# Interface replacements in an antibody Fv designed against a CHCH domain-containing protein

The target was a CHCH domain-containing protein from Ochrophyta.

Target sequence: MPKACSEAALSLLTCMEESKCFKEDKHSVYDCLKKQNDDPIAAEECKAQRTAYYLCKHSQLNMRTRIRGTRAY

Starting Fv, with heavy (HC) and light (LC) chains each numbered sequentially: VH: QVQLQESGAGLVKPSETLSLTCGVAGGSIEGYTWSWIRQPPGKGLEWIGEIDLFLFTDYNPSLKSRVTISVDTSKSQFSLKLSSVTAADTAVYYCARVGVSNGDFYGFAYWGQGTLVTVSS VL: DIQMTQSPSILSASVGDRVTITCRASQSIGDSLAWYQQKPGKAPTLVIYDASTLQSGVPSRFSGTESGTEFTLTISSLQPDDFATYYCQQYDSDLATFGQGTKLEIK

A model of the two together, with the target as the first chain:
Amino acid sequence: MPKACSEAALSLLTCMEESKCFKEDKHSVYDCLKKQNDDPIAAEECKAQRTAYYLCKHSQLNMRTRIRGTRAY
Amino acid sequence: QVQLQESGAGLVKPSETLSLTCGVAGGSIEGYTWSWIRQPPGKGLEWIGEIDLFLFTDYNPSLKSRVTISVDTSKSQFSLKLSSVTAADTAVYYCARVGVSNGDFYGFAYWGQGTLVTVSS
Amino acid sequence: DIQMTQSPSILSASVGDRVTITCRASQSIGDSLAWYQQKPGKAPTLVIYDASTLQSGVPSRFSGTESGTEFTLTISSLQPDDFATYYCQQYDSDLATFGQGTKLEIK
């Protein structure tokens, strides 16, 4: 797990813990994520956070450097 | 405290699939990143891959075509499958959890005891 | 792909010595570096994470520093329990990588 993706990971976890699937239907975050893989409507919930985490983890553009602001442009 | 224990066959024939399970006790399997690391006898540590708390997998590029890591929350276990093994896959295999401090993710704070898998005819 | 190069491969020292082990990353990794201690026949144990933070229960004679892409593990006064193999490991990318290891032996 990239350390620089910890903020995106926490954002996604927080979003999932506030979801209907977790809070109202009382499913675990894991079960809610599995449901999103199978259901396009469920997949809309927390989509921005999932996309941000995925891009951070698998960035081909060195998103970590841009996020940290450590490079002169 | 969380305890990790590897299990599986200690002897695997060449070209077959190495299959290991890590049992997780004393803590939740959900909300963490779970990894497999191996060590050939007398050699260094090699990261095999991981499955994260959001079900994404990442694999060592040198092994990626042969590796599958999965989680079974109902059994509190995660697994490694390594296909098409050769003598080069003989190693001690460890399962590990990525540590968490203040919501940050850092190195491997918890390790299993390790299990030797020998690939031999 | 981030490569971690450790030096030396073998370090001989006496009880009471100050010892230093170095790990160099092939690119910037920030402070995303851990140090592990491994004794024969046992799993590695985490010593330092985030380049300089001691893991709970680790003696204060262990310390870590960083300068650019160079990382150092220091033991200020070597004890008999410290003879082991040490590994660095980066977690800046989605592909974790380990250094080759440094075996710390009794002189």

All structures and outcomes described here were computed, and none was measured.

## Light-chain loops and aromatic contacts

Design 1 combined LC Ile29→Glu, Asp31→Tyr and Asp92→Tyr. LC Ile29 had no stable partner, LC Asp31 formed a salt bridge with target Lys3, and the LC Asp92 backbone hydrogen-bonded to target Arg64. The set was predicted to be neutral and was not kept. In a shifted pose, both tyrosines met target Met63 and LC Tyr31 bonded to the target Asn62 backbone, perhaps offsetting the lost contacts.

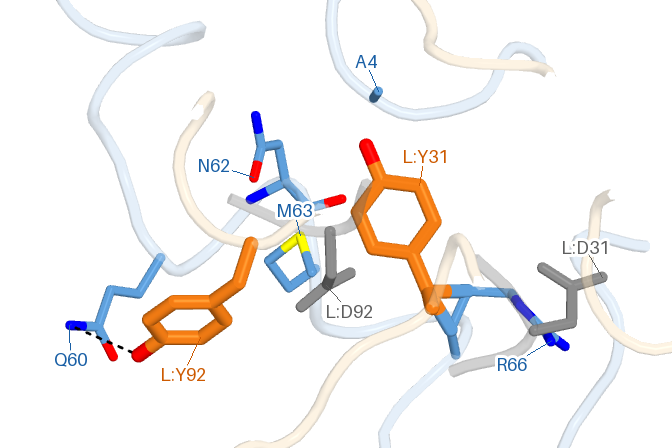
LC Asp92→Tyr and Asp31→Tyr (old side chains gray, new orange) with target Ala4, Gln60, Asn62, Met63 and Arg66 (blue). Throughout, dashed lines are the polar contacts of just the one model drawn; some don't hold up in repeat predictions, and the text doesn't count them.

Design 2 made HC Phe54→Tyr in CDR-H2, where the ring lay against target Ala9, Leu12, Leu13, Leu33 and Tyr53. The predicted effect was strongly negative. No reliable pose emerged, possibly because this largely nonpolar pocket could not accommodate an added hydroxyl.

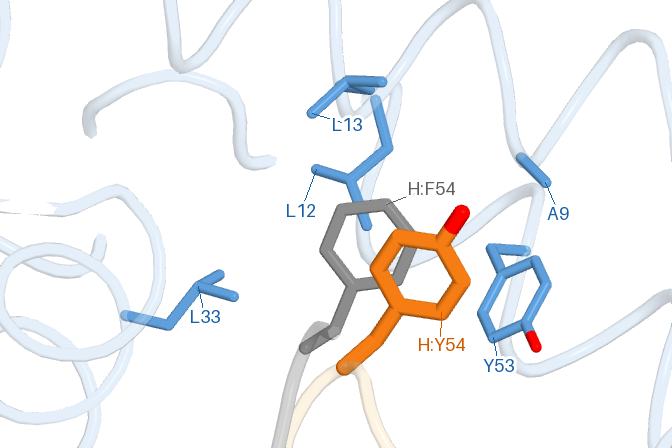
HC Phe54→Tyr with target Ala9, Leu12, Leu13, Leu33 and Tyr53.

In design 3, HC Phe105→Ile replaced a CDR-H3 ring that touched target Met1, Ser6 and Ala9. It was predicted to be harmless but was not adopted. The pose moved and isoleucine held no lasting contact, suggesting that the ring was dispensable.

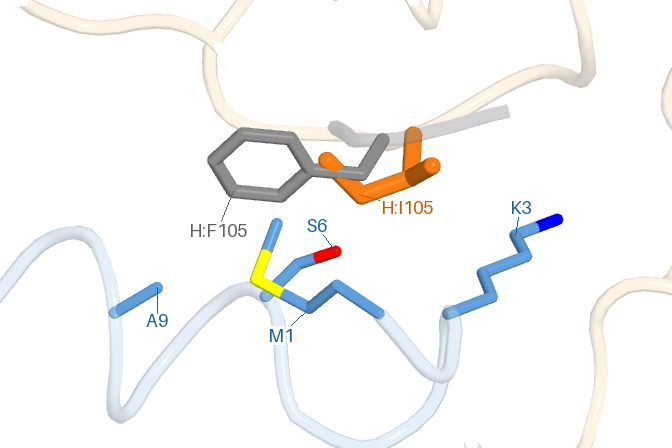
HC Phe105→Ile with target Met1, Lys3, Ser6 and Ala9.

Design 4 carried LC Ser93→Asn in CDR-L3, where serine grazed target Met1, Pro2 and Arg64. Expected neither to help nor to hurt, it was set aside. Asparagine reached target Gln60 and Leu61 while HC Asp58 lost its hydrogen bond to target His58, possibly an even exchange.

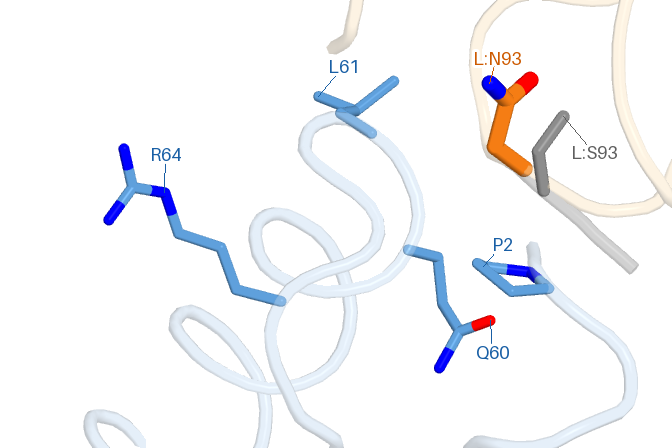
LC Ser93→Asn with target Pro2, Gln60, Leu61 and Arg64.

LC Tyr91→His, in design 5, altered a residue that rested against target Lys3 and shared a backbone hydrogen bond with it. The predicted effect was neutral, and the starting Fv remained the running best. Both contacts vanished as the pose shifted, so neither appeared essential.

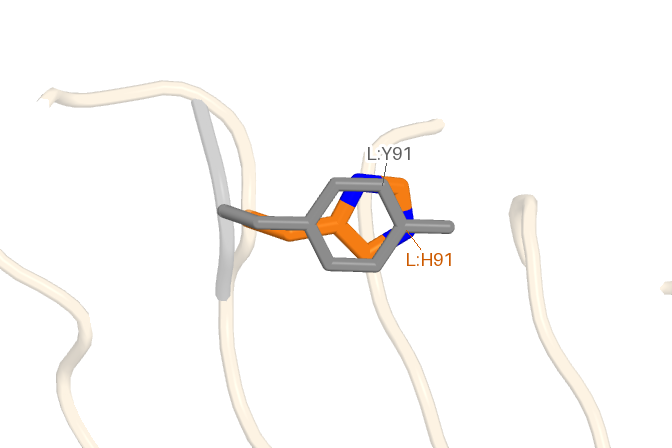
LC Tyr91→His, with no target residue close enough to draw.

## CDR-H2 and the light-chain periphery

Design 6 introduced HC Leu53→Arg, where leucine only brushed target Met1 and Leu33. This was predicted to be beneficial, and the design became the running best. Arginine made just glancing contact with target Leu13 and Leu33, which did not explain the gain.

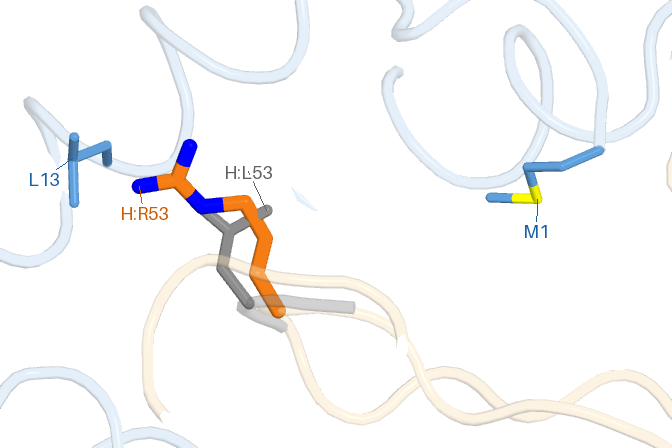
HC Leu53→Arg with target Met1 and Leu13.

Design 7 placed LC Ser28→Asp at a CDR-L1 position without a stable target partner. The replacement was predicted to be neutral and was dropped. Aspartate likewise found no partner, so its charge probably faced solvent.

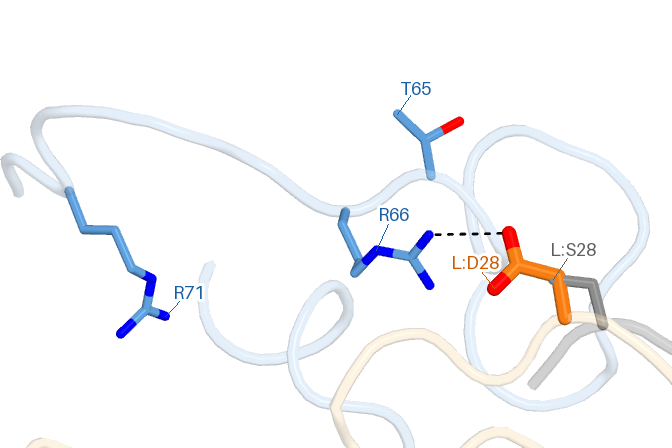
LC Ser28→Asp with target Thr65, Arg66 and Arg71.

In design 8, HC Arg53→Lys exchanged the arginine that skimmed target Leu13 and Leu33. It was expected to hurt, so arginine stayed. The pose shifted and lysine grazed only target Leu33, suggesting that arginine's reach or guanidinium group mattered beyond its positive charge.

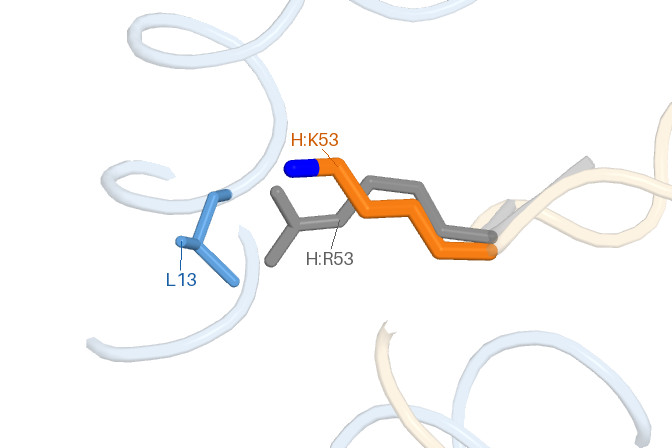
HC Arg53→Lys with target Leu13.

## Around target Lys57 and the amino terminus

Design 9 joined HC Asp52→Val with LC Ser28→His and LC Asp92→Thr. HC Asp52 lay against target Tyr53, hydrogen-bonded to it and formed a salt bridge with target Lys57. LC Ser28 had no lasting contact, and LC Asp92 now only brushed target Pro2. The combination was predicted to be very harmful. The complex could not be modelled with confidence; loss of the HC Asp52 bonds was a plausible cause, though not an isolated one.

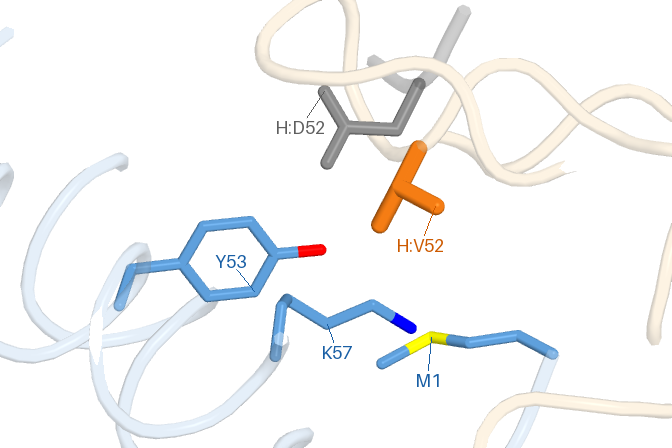
HC Asp52→Val with target Met1, Tyr53 and Lys57.

Design 10 made LC Asp94→Ser in CDR-L3, where aspartate lightly touched target Met1, Pro2, Lys57 and His58. The predicted effect was positive, and serine joined HC Arg53 in the running best. In an adjusted pose it hydrogen-bonded to the target Lys57 backbone. A small neutral hydroxyl probably suited this spot better than a carboxylate without a firm partner.

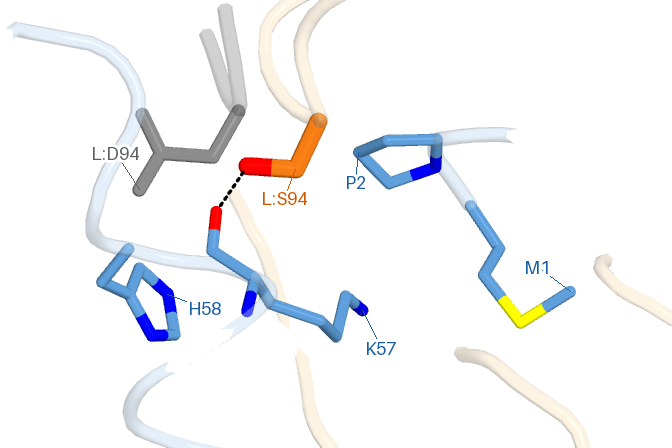
LC Asp94→Ser with target Met1, Pro2, Lys57 and His58.

Design 11 combined HC Phe56→Glu, HC Asp104→Lys and LC Thr53→Asn. HC Phe56 leaned on target Tyr53 and Tyr54, HC Asp104 hydrogen-bonded to target Ser6, and LC Thr53 had no stable contact. Together they were expected to hurt badly. Glutamate still met both tyrosines and bonded to target His58, but lysine lost the link to target Ser6. The pose shifted, and salt bridges from HC Asp58 to target Lys57 and from LC Asp50 to target Lys3 broke. The altered charges may have unsettled this network, although no single replacement could be blamed.

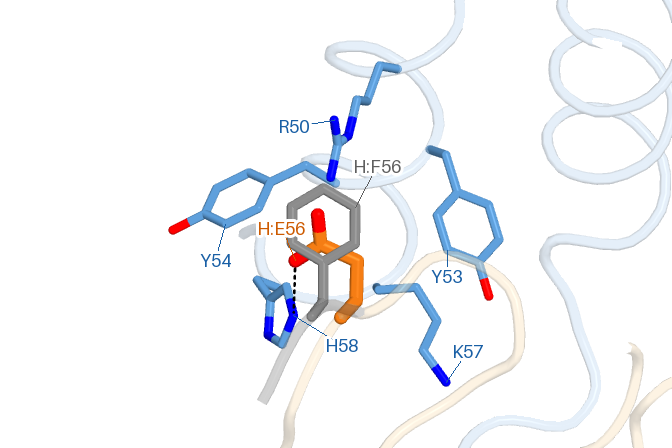
HC Phe56→Glu with target Arg50, Tyr53, Tyr54, Lys57 and His58.

Design 12 comprised HC Val98→Glu, HC Phe105→Pro and LC Ser94→Thr. Valine had no steady partner, phenylalanine by now only grazed target Met1, and serine bonded to the target Lys57 backbone. The set was predicted to be helpful, and all three entered the running best. HC Glu98 hydrogen-bonded to the target Met1 backbone, HC Pro105 nestled against target Met1 and Lys3, and LC Thr94 kept serine's bond while adding packing against target Lys57. Elsewhere, HC Arg53 settled against target Leu13 and the HC Gly103 backbone bonded to target Ser6. A closer fit around the target's amino terminus may have contributed, but the credit could not be divided.

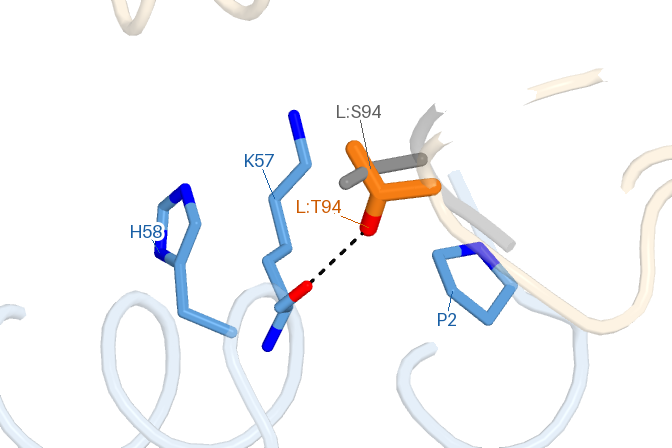
LC Ser94→Thr with target Pro2, Lys57 and His58.

In design 13, LC Tyr91→Pro removed a ring that now just skimmed target Met1, Pro2 and Lys3. It was predicted to be deleterious. Proline made no lasting contact, the pose moved, and HC Arg53, Gly103 and Asp104 each lost an interaction. Since histidine had been tolerated in the starting Fv, proline's backbone constraint seemed a likelier cause than the missing tyrosine.

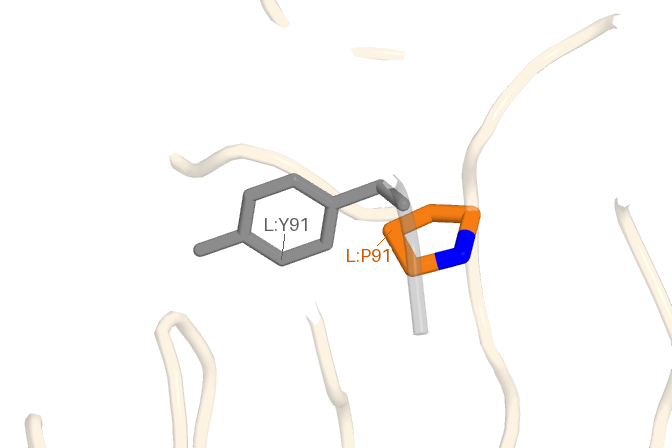
LC Tyr91→Pro, with no target residue near enough to show.

## CDR-H2 against the target helices

Design 14 made HC Phe54→Met within the pocket of target Ala9, Leu12, Leu13, Leu33 and Tyr53. The predicted effect was negative. Although the backbone at HC positions 54 and 55 gained hydrogen bonds to target Asn37, neither methionine nor HC Arg53 retained packing against target Leu13. The flexible chain probably filled the pocket less completely than the ring.

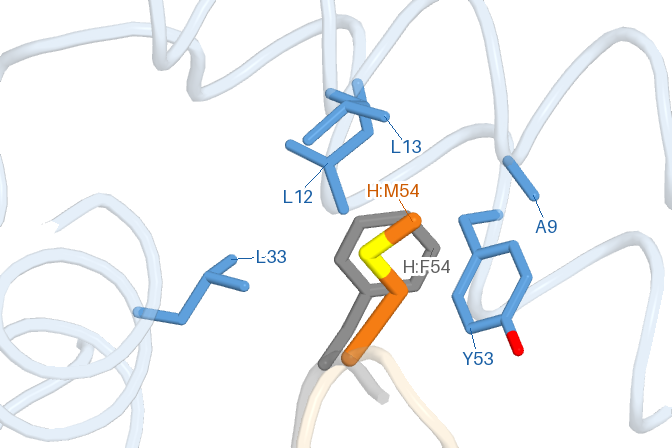
HC Phe54→Met with target Ala9, Leu12, Leu13, Leu33 and Tyr53.

Design 15 combined HC Arg53→Val, Leu55→Met and Gly103→His. Arginine had contacted target Leu13, leucine had covered target Tyr30, Leu33 and Lys34, and the glycine backbone had bonded to target Ser6. This set was predicted to be highly deleterious. In the shifted pose, valine and histidine lacked stable contacts, methionine kept only target Tyr30, and HC Asp104 lost target Lys3 and Ser6. Losses across both loops apparently outweighed new contacts with target Met1 and Lys3, with each replacement's share unresolved.

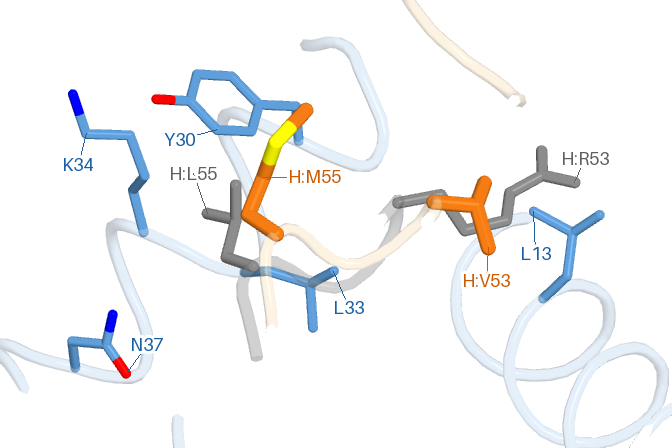
HC Leu55→Met and Arg53→Val with target Leu13, Tyr30, Leu33, Lys34 and Asn37.

Design 16 made HC Asp52→Ser alone, replacing the partner of target Tyr53 and Lys57. It was expected to hurt. Serine only brushed those residues, supporting the inference that the carboxylate's hydrogen bond and salt bridge mattered.

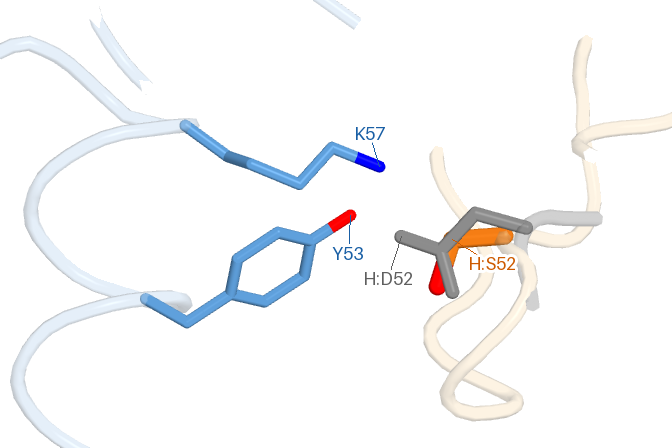
HC Asp52→Ser with target Tyr53 and Lys57.

## The whole interface

Design 12 was the overall best, carrying HC Leu53→Arg, HC Val98→Glu, HC Phe105→Pro and LC Asp94→Thr. Their combined predicted effect relative to the start was strongly positive, and the interface was modelled with confidence.

Final sequence: VH: QVQLQESGAGLVKPSETLSLTCGVAGGSIEGYTWSWIRQPPGKGLEWIGEIDRFLFTDYNPSLKSRVTISVDTSKSQFSLKLSSVTAADTAVYYCAREGVSNGDPYGFAYWGQGTLVTVSS VL: DIQMTQSPSILSASVGDRVTITCRASQSIGDSLAWYQQKPGKAPTLVIYDASTLQSGVPSRFSGTESGTEFTLTISSLQPDDFATYYCQQYDSTLATFGQGTKLEIK

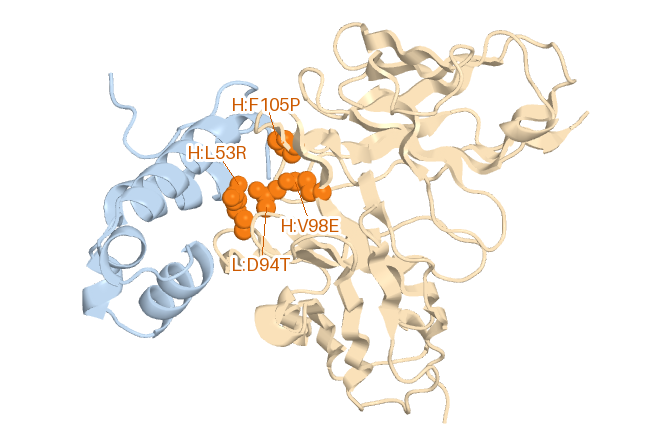
The final complex, with the target pale blue, the binder pale orange and replaced side chains as orange spheres.

The predictions favored a nonpolar CDR-H2 core, with phenylalanine at HC 54 flanked by HC Leu55 and Phe56, though neither neighbor was varied alone. Beside it, they preferred aspartate at HC 52 and arginine at HC 53. LC 94 suited a small hydroxyl-bearing residue, and HC Glu98 and Pro105 met the target's amino terminus as part of a favorable set. Acidic binder residues paired with target Lys3, Lys57 and Arg64.

The predictions disfavored tyrosine or methionine at HC 54, serine at HC 52, lysine in place of HC Arg53 and proline at LC 91, as well as combinations that broke several salt bridges or loosened CDR-H2 and CDR-H3 together.